# Swapping residues in a nanobody against a Helicobacter recombinase domain

The starting design is a nanobody that rests its three binding loops against a Helicobacter resolvase/invertase-type recombinase catalytic domain-containing protein. All structures and binding effects described here are computed, and none has been measured.

Target: MHYYIYPAGRTGRTLGKMLDYCEMNATYSFIDDSKKGITLKEQASRIKSQLEKNEAEIVIALTQGIAITQSRMAKLIKNLKTLEINRYFGNEFIQKIILRVCQKAQIEVQRLSSRGGGIY

Starting nanobody: EVQLVESGGGLVQPGGSLRLSCAASGRSFSFMMMAWYRQAPGKGRELVAGIDVLDDTDYADSVKGRFTISRDNAKNTLYLQMNSLRPEDTAVYYCVAIFDPSGEGVSTDPSSYLYWGQGTLVTVSS

Backbone model:
Amino acid sequence: MHYYIYPAGRTGRTLGKMLDYCEMNATYSFIDDSKKGITLKEQASRIKSQLEKNEAEIVIALTQGIAITQSRMAKLIKNLKTLEINRYFGNEFIQKIILRVCQKAQIEVQRLSSRGGGIY
Amino acid sequence: EVQLVESGGGLVQPGGSLRLSCAASGRSFSFMMMAWYRQAPGKGRELVAGIDVLDDTDYADSVKGRFTISRDNAKNTLYLQMNSLRPEDTAVYYCVAIFDPSGEGVSTDPSSYLYWGQGTLVTVSS
């Protein structure tokens, strides 16, 4: 499975590090509309083809527990809808990967950063 | 559990240099967001420098260009290189950490950090 991580912010880059650590036989790359060469528009045809074939998924990776997260999420979803992309993962997927990291690294979930929003 | 042990504090003249070290226990060091805090006599704790799980760094304005935070994941050790020291840098320096696999990044709020070392005293005096 290939994961398109959208955007390439702190949460997205950390998700990539978590996927590498968990050894899930996963690959990933980024969508970031601030970076030429990896924008959603530039990749849209490839992404849609891979989604249809179940070869890839999109993960919206935003920092949880901050005031602007809801408005940022809505904007990214709107960008996807504008390009007729209606399938994506969000925080539930990221929480699943965090739990796998904690299991492998023997970290208690209660010991995580409090800004992670409801993980504890 | 996680223990943080600082070393390298001492007495130094203005303009001198010191290197602080913080040895961390645990197998998940690379998912720790870590920082150095300091507390001068009669003052609150303030962020000096932080390093997140992606190795992105942040510095207090008062130390930019003089201090460098770094870490060695193979040795589970955090460092603070302090150059061009001033009397105003006199404080107890604390190594701090929390696990941050979600990538929230460095915080200026000391209550955001679960693990605290015992502190190491740095005195800059002529």
């Amino acid at each position: 499975m290939h994961y398109y991580i959208y955007p390439a912010g702190r949460t997205g880059r950390t998700l990539g590090k978590m996927l590498d650590y968990c050894e899930m036989n996963a690959t990933y790359s980024f969508i970031d509309d601030s970076k030429k060469g990896i924008t959603l528009k530039e990749q849209a045809s490839r992404i849609k083809s891979q989604l249809e074939k179940n070869e890839a998924e999109i993960v919206i990776a935003l920092t949880q527990g901050i005031a602007i997260t809801q408005s940022r999420m809505a904007k990214l979803i709107k960008n996807l809808k504008t390009l007729e992309i209606n399938r994506y993962f969000g925080n539930e997927f990221i929480q699943k990967i965090i739990l796998r990291v904690c299991q492998k690294a023997q970290i208690e979930v209660q010991r995580l950063s409090s800004r992670g929003g409801g993980i504890y | 559990e996680v223990q943080l042990v600082e070393s390298g504090g001492g007495l130094v003249q203005p303009g001198g240099s010191l290197r602080l070290s913080c040895a961390a226990s645990g197998r998940s060091f690379s998912f720790m967001m870590m920082a150095w805090y300091r507390q001068a006599p009669g003052k609150g704790r303030e962020l000096v420098a932080g390093i997140d799980v992606l190795d992105d760094t942040d510095y207090a304005d008062s130390v930019k260009g003089r201090f460098t935070i770094s870490r060695d994941n193979a040795k589970n050790t955090l460092y603070l290189q302090m150059n061009s020291l001033r009397p105003e840098d006199t404080a107890v320096y604390y190594c701090v950490a929390i696990f941050d696999p979600s990538g929230e990044g460095v915080s200026t709020d000391p209550s955001s950090y679960l693990y605290w070392g015992q502190g190491t005293l740095v005195t800059v005096s002529s």

Numbering runs sequentially along each chain, without an antibody scheme. In the binder's CDR1 loop, Phe31 lies against target Lys17, Met18, Tyr21 and Val101. In CDR2, Asp52 and Asp56 form salt bridges with target Arg10. CDR3 follows the target loop containing Leu112, Ser113 and Arg115.

Each step makes one or two swaps in the parent sequence, the best nanobody so far.

## Leucine 54 to tyrosine, leucine 114 to tryptophan

Binder Leu54 rests on target Arg10 and Arg13, and binder Leu114 on target Arg111. What happens when both become aromatic?

Predicted binding is much weaker, and the parent sequence stays. The complex cannot be modelled reliably, so no contacts explain the loss or separate the two swaps.

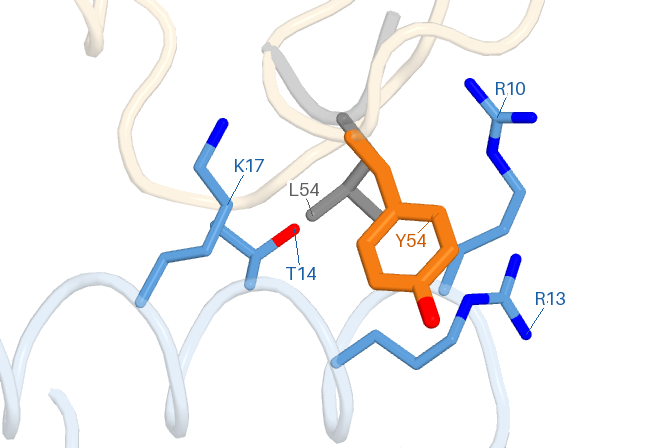
Leucine 54 to tyrosine, with the old side chain gray, the new one orange, and target Arg10, Arg13, Thr14 and Lys17 blue. Throughout, dashed lines are the polar contacts of just the one model drawn; some don't hold up in repeat predictions, and the text doesn't count them.

## Leucine 114 to glutamate

Binder Leu114 leans on target Arg111. How does a negative charge fare there?

Predicted affinity decreases, so leucine stays. The glutamate finds no lasting partner, and binder Phe99 loses its backbone hydrogen bond to target Ser113. Arginine offers a hydrocarbon stem as well as a charge, and leucine may suit that surface better.

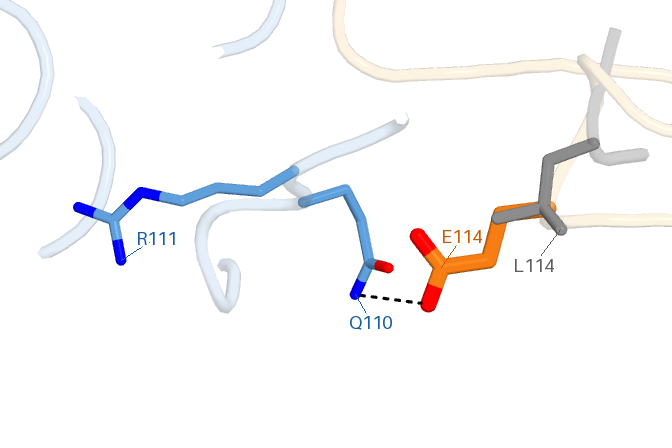
Leucine 114 to glutamate, beside target Gln110 and Arg111.

## Serine 28 to glycine

In CDR1, Ser28 only grazes target Ala105 and Ile107. Does removing its side chain matter?

Predicted binding is stronger, and the swap enters the parent sequence. The glycine merely brushes target Tyr21 and Ala105, so contacts do not explain the gain. Its backbone freedom may let the loop settle more comfortably.

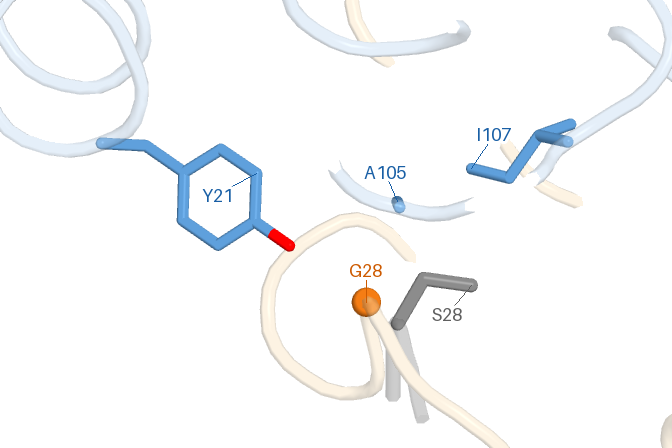
Serine 28 to glycine, near target Tyr21, Ala105 and Ile107.

## Glutamate 104 to aspartate, glycine 105 to glutamate

In CDR3, Glu104 hydrogen-bonds to target Ser113, Arg115 and Gly116, while the backbone of binder Gly105 bonds to target Arg115. What comes of shortening one acid and adding another?

Predicted affinity increases, and both swaps carry forward. The two residues now meet target Arg10, the aspartate through a backbone hydrogen bond and the glutamate by lying against it. An acidic stretch plausibly suits this positive patch, though neither swap can be credited alone.

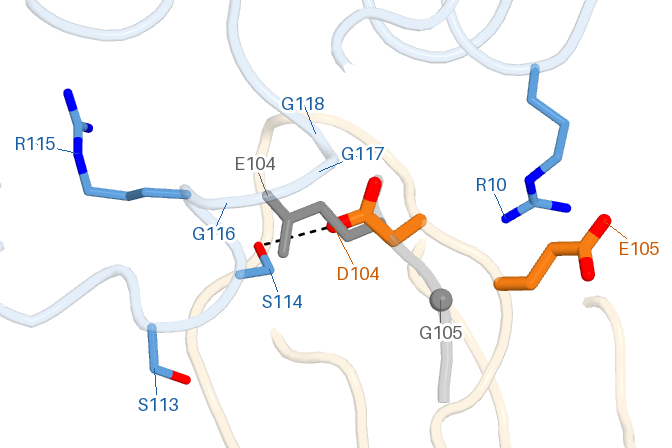
Glutamate 104 to aspartate and glycine 105 to glutamate, with target Arg10, Ser113 and Arg115.

## Glutamate 105 to aspartate, leucine 114 to phenylalanine

Binder Glu105 lies against target Arg10, and binder Leu114 against target Arg111. How do a shorter acid and a ring compare?

The pair makes predicted binding much weaker and is dropped. The aspartate forms a salt bridge with target Arg10, but the phenylalanine meets target Gln110 instead, and the nanobody shifts. Lost CDR3 packing against target Leu112 and Ser113 may outweigh the new bridge.

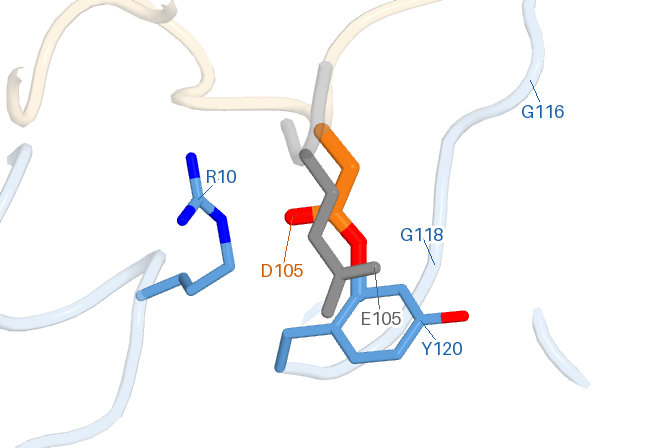
Glutamate 105 to aspartate, near target Arg10 and Tyr120.

## Serine 102 to glycine

Binder Ser102 makes only glancing contact with target Thr11, Thr14 and Gly118. What does glycine do in this part of CDR3?

Predicted affinity decreases, and serine is retained. The glycine skims target Thr14 and Ile98, which explains little. Added flexibility may make this loop costlier to hold in its bound shape.

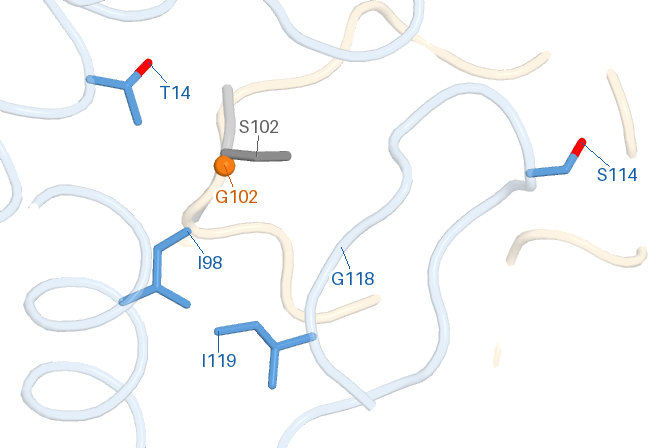
Serine 102 to glycine, with target Thr14, Ile98 and Gly118.

## Serine 30 to phenylalanine, phenylalanine 99 to methionine

The backbone of binder Ser30 bonds to target Lys17, and binder Phe99 rests on target Ile107. What if CDR1 gains a ring while CDR3 gives one up?

Predicted binding is far weaker, and neither swap is kept. Both contacts survive, the new ring touches target Lys17, and the methionine backbone bonds to target Ser113. Binder Arg27, however, loses its hydrogen bond to the backbone of target Lys104. That may contribute, but the responsible swap is unclear.

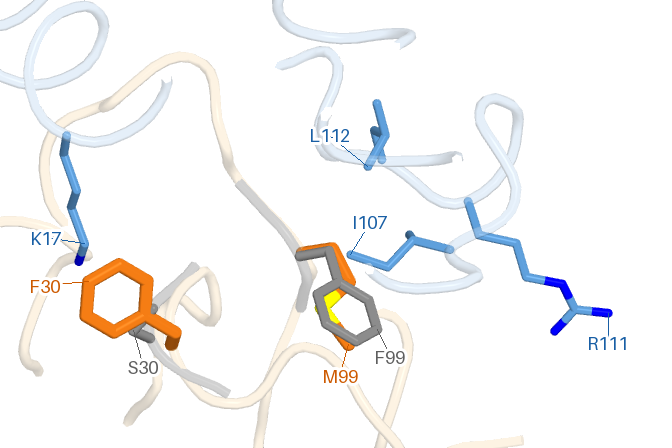
Serine 30 to phenylalanine and phenylalanine 99 to methionine, with target Lys17 and Ile107.

## Aspartate 104 to glutamate, glutamate 105 to aspartate

Binder Asp104 and Glu105 both contact target Arg10. Can the acids trade places?

Predicted affinity decreases sharply, so their order stands. Salt bridges form with target Arg115 and Arg10, yet contacts with target Lys104, Leu112 and Ser113 are lost elsewhere. Since the charge is unchanged, side-chain length probably matters to how the loop sits.

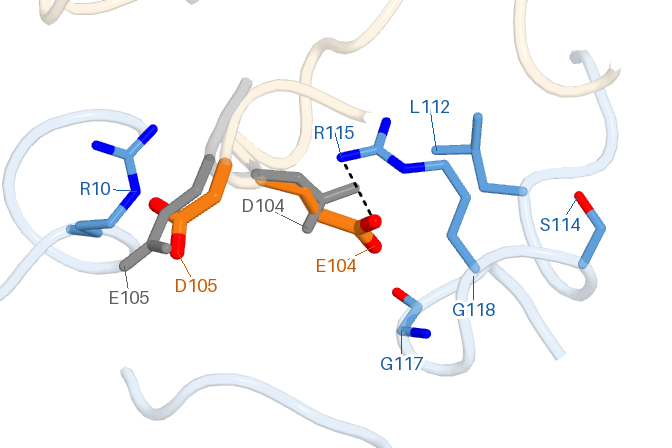
Aspartate 104 to glutamate and glutamate 105 to aspartate, near target Arg10 and Arg115.

## Isoleucine 98 to glutamine, phenylalanine 99 to glutamine

Binder Ile98 touches target Ser113, and binder Phe99 touches target Ile107. What follows when both turn polar?

Much weaker predicted binding rules the pair out. Binder Gln99 still reaches target Ile107, while binder Gln98 only brushes target Arg111. Amides are costly to take out of water and probably replace the hydrophobic packing poorly.

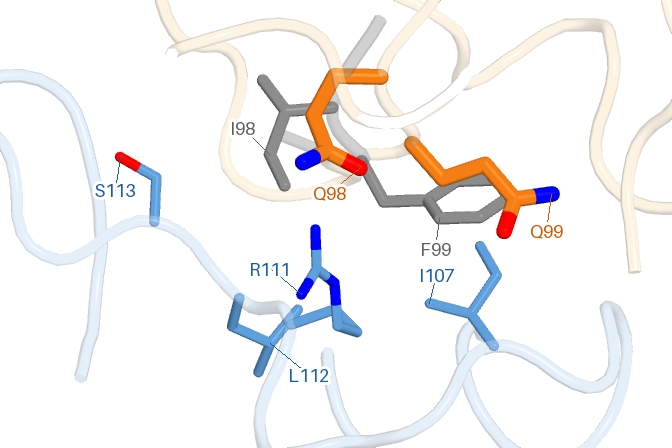
Isoleucine 98 to glutamine and phenylalanine 99 to glutamine, with target Ile107, Arg111 and Ser113.

## Proline 101 to asparagine

Binder Pro101 sits against target Ile98 and Leu112. How does asparagine fare in its place?

Predicted affinity decreases greatly, and the swap is discarded. The asparagine touches target Met18 and Ile98 but leaves Leu112, and the nanobody moves, parting binder Leu114 from target Arg111. A polar amide seems poorly matched to this hydrophobic patch.

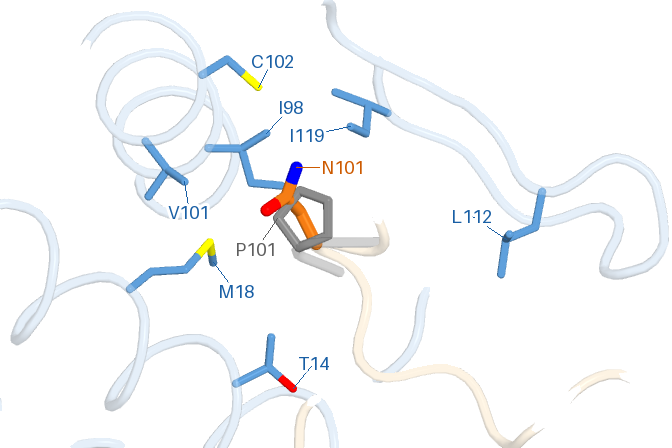
Proline 101 to asparagine, among target Met18, Ile98, Val101 and Leu112.

## Phenylalanine 31 to leucine, aspartate 52 to asparagine

Binder Phe31 contacts target Lys17, Met18, Tyr21 and Val101, while binder Asp52 pairs with target Arg10. What is the effect of trimming one and neutralizing the other?

Predicted binding becomes much weaker, leaving the parent sequence in place. The leucine misses target Met18, the asparagine has no stable partner, and binder Asp56 also loses its bridge to target Arg10. Reduced packing, lost charge pairing or both could be responsible.

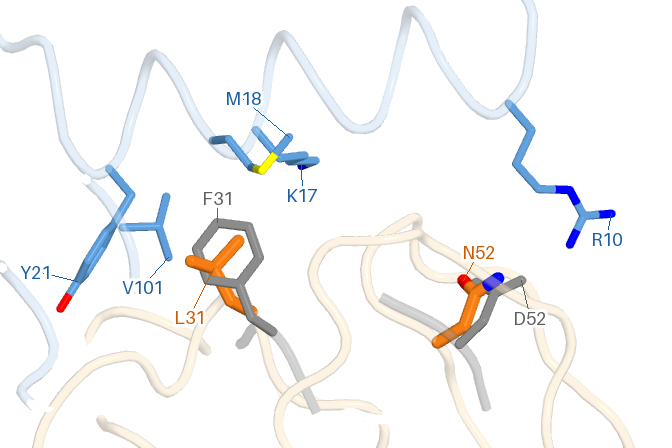
Phenylalanine 31 to leucine and aspartate 52 to asparagine, with target Arg10, Lys17, Met18 and Tyr21.

## Aspartate 52 to tyrosine

Can an aromatic ring stand in for binder Asp52 and its salt bridge with target Arg10?

Predicted affinity decreases steeply, so aspartate remains. The tyrosine lies against the arginine, but the bridge is gone and the nanobody repositions. Like asparagine, tyrosine is neutral, which suggests that this position needs its charge.

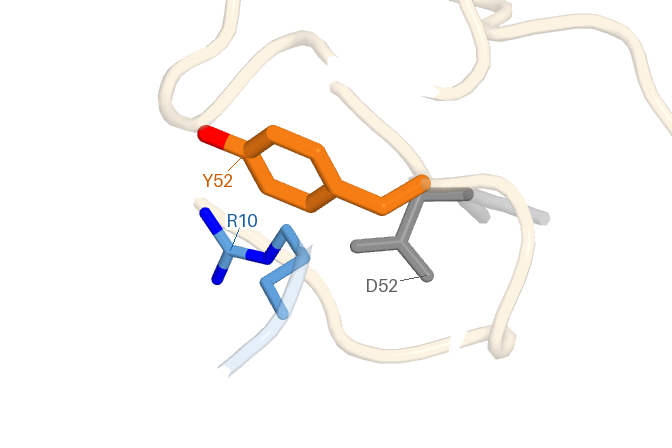
Aspartate 52 to tyrosine, beside target Arg10.

## Serine 112 to tyrosine

Binder Ser112, in CDR3, has no consistent contact with the target. What does a longer reach bring?

It brings far weaker predicted binding and is not adopted. The tyrosine touches and hydrogen-bonds to target Arg115, but the binder shifts, losing packing against target Arg10, Arg111 and Ser113. Accommodating the ring apparently costs more than it returns.

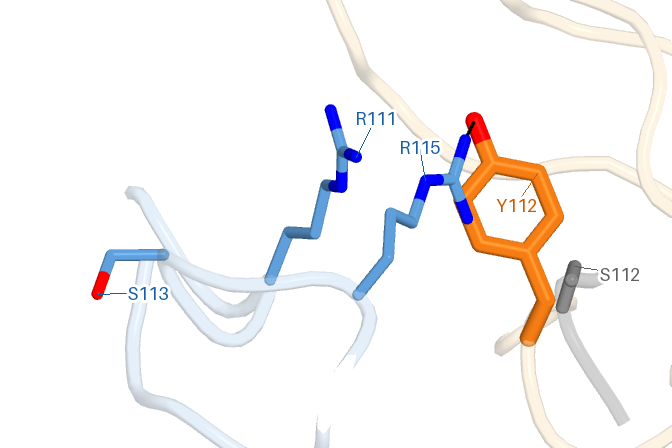
Serine 112 to tyrosine, near target Arg111, Ser113 and Arg115.

## Glycine 103 to glutamate

Binder Gly103 hydrogen-bonds through its backbone to target Arg10. What happens when it acquires an acidic side chain?

There is a large decrease in predicted affinity, and glycine stays. The glutamate keeps that bond and adds others to target Thr11 and Thr63, so the contacts do not account for the result. A side chain here may strain or crowd the loop.

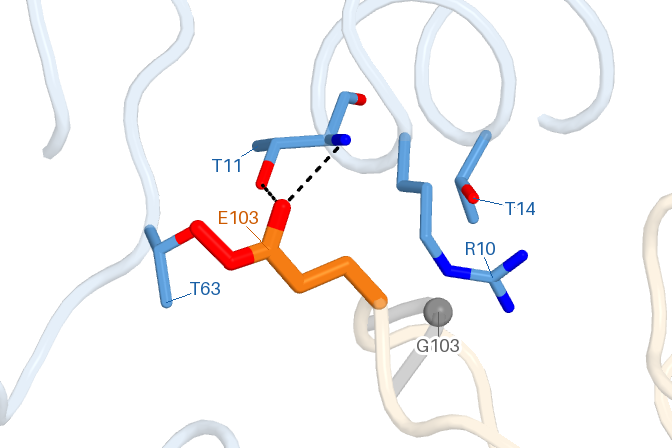
Glycine 103 to glutamate, with target Arg10, Thr11, Thr14 and Thr63.

## Proline 101 to leucine

Binder Pro101 rests on target Ile98 and Leu112. How does leucine fare in its place?

Predicted binding is stronger, and leucine joins the parent sequence. It keeps both contacts and also reaches target Met18 and Val101. Asparagine is similar in size and fared badly, so the gain probably comes from filling the patch with nonpolar surface, rather than simply from removing proline.

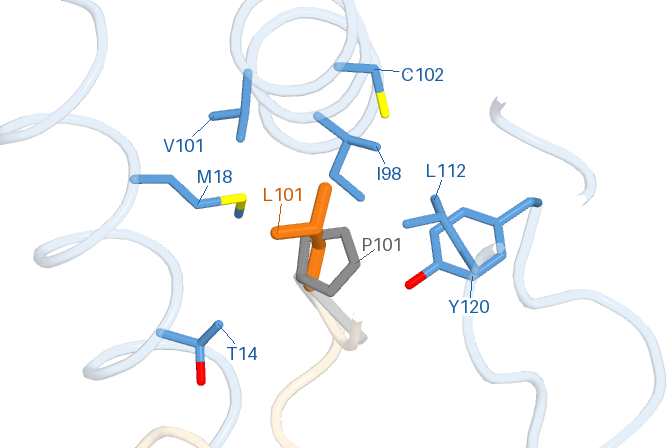
Proline 101 to leucine, among target Met18, Ile98, Val101 and Leu112.

## Aspartate 56 to serine, glycine 103 to valine

Target Arg10 forms a salt bridge with binder Asp56 and a hydrogen bond with the backbone of binder Gly103. What if both partners change?

Predicted affinity decreases markedly, and both swaps are set aside. The serine scarcely reaches the arginine, and binder Glu105 loses contact with it, although the valine touches target Arg10 and Thr14. The missing bridge and the bulk replacing glycine are both plausible causes.

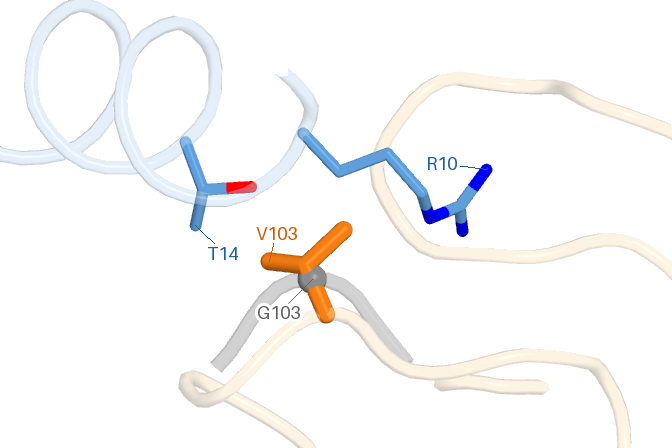
Glycine 103 to valine, beside target Arg10 and Thr14.

## Phenylalanine 99 to tyrosine

Binder Phe99 lies on target Ile107 and shares a backbone hydrogen bond with target Ser113. Does adding a hydroxyl make a difference?

Predicted binding is essentially unchanged, and the parent sequence keeps phenylalanine. Tyrosine makes the same contacts, suggesting that the ring and backbone do the work.

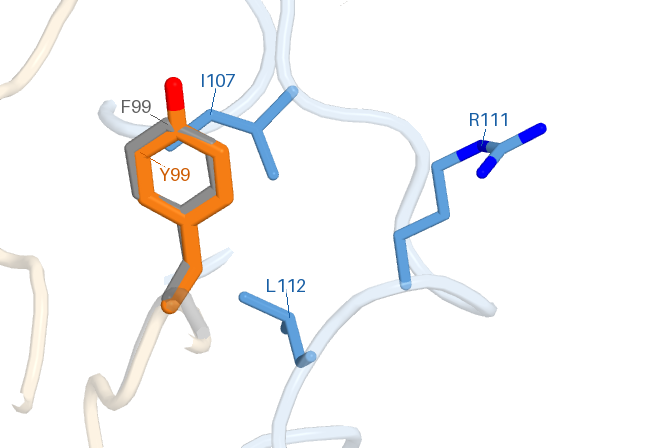
Phenylalanine 99 to tyrosine, near target Ile107, Arg111 and Leu112.

## The resulting nanobody

The best design in the series: EVQLVESGGGLVQPGGSLRLSCAASGRGFSFMMMAWYRQAPGKGRELVAGIDVLDDTDYADSVKGRFTISRDNAKNTLYLQMNSLRPEDTAVYYCVAIFDLSGDEVSTDPSSYLYWGQGTLVTVSS

It carries serine 28 to glycine, proline 101 to leucine, glutamate 104 to aspartate and glycine 105 to glutamate. Its predicted binding is much stronger than that of the starting design, and its interface is modelled with confidence.

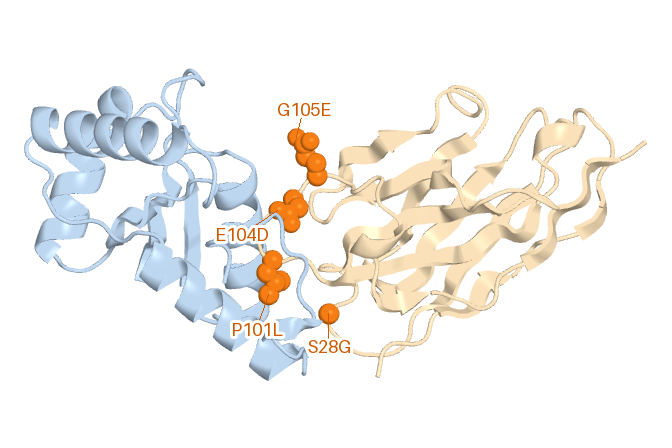
The final complex, with the target pale blue, the binder pale orange and side chains that differ from the start as orange spheres.

## What this target wants from a binder

The predictions favor nonpolar side chains on the target's hydrophobic face. Binder Leu101 covers target Met18, Ile98, Val101 and Leu112, and binder Phe31 shares part of that surface. Either phenylalanine or tyrosine at binder position 99 suits target Ile107, and leucine is the best residue tried at binder position 114.

Around target Arg10, they favor precisely placed acids: aspartate at binder positions 52, 56 and 104, and glutamate at 105, although only position 52 was changed alone. Glycine is preferred at binder positions 28 and 103, and serine at 102.

The predictions argue against a polar amide at binder position 101, neutralizing 52, making 98 and 99 polar together, and adding bulk at 103 or 112. A new salt bridge or hydrogen bond is not enough to raise predicted affinity, especially when CDR3 gives up existing packing to make it.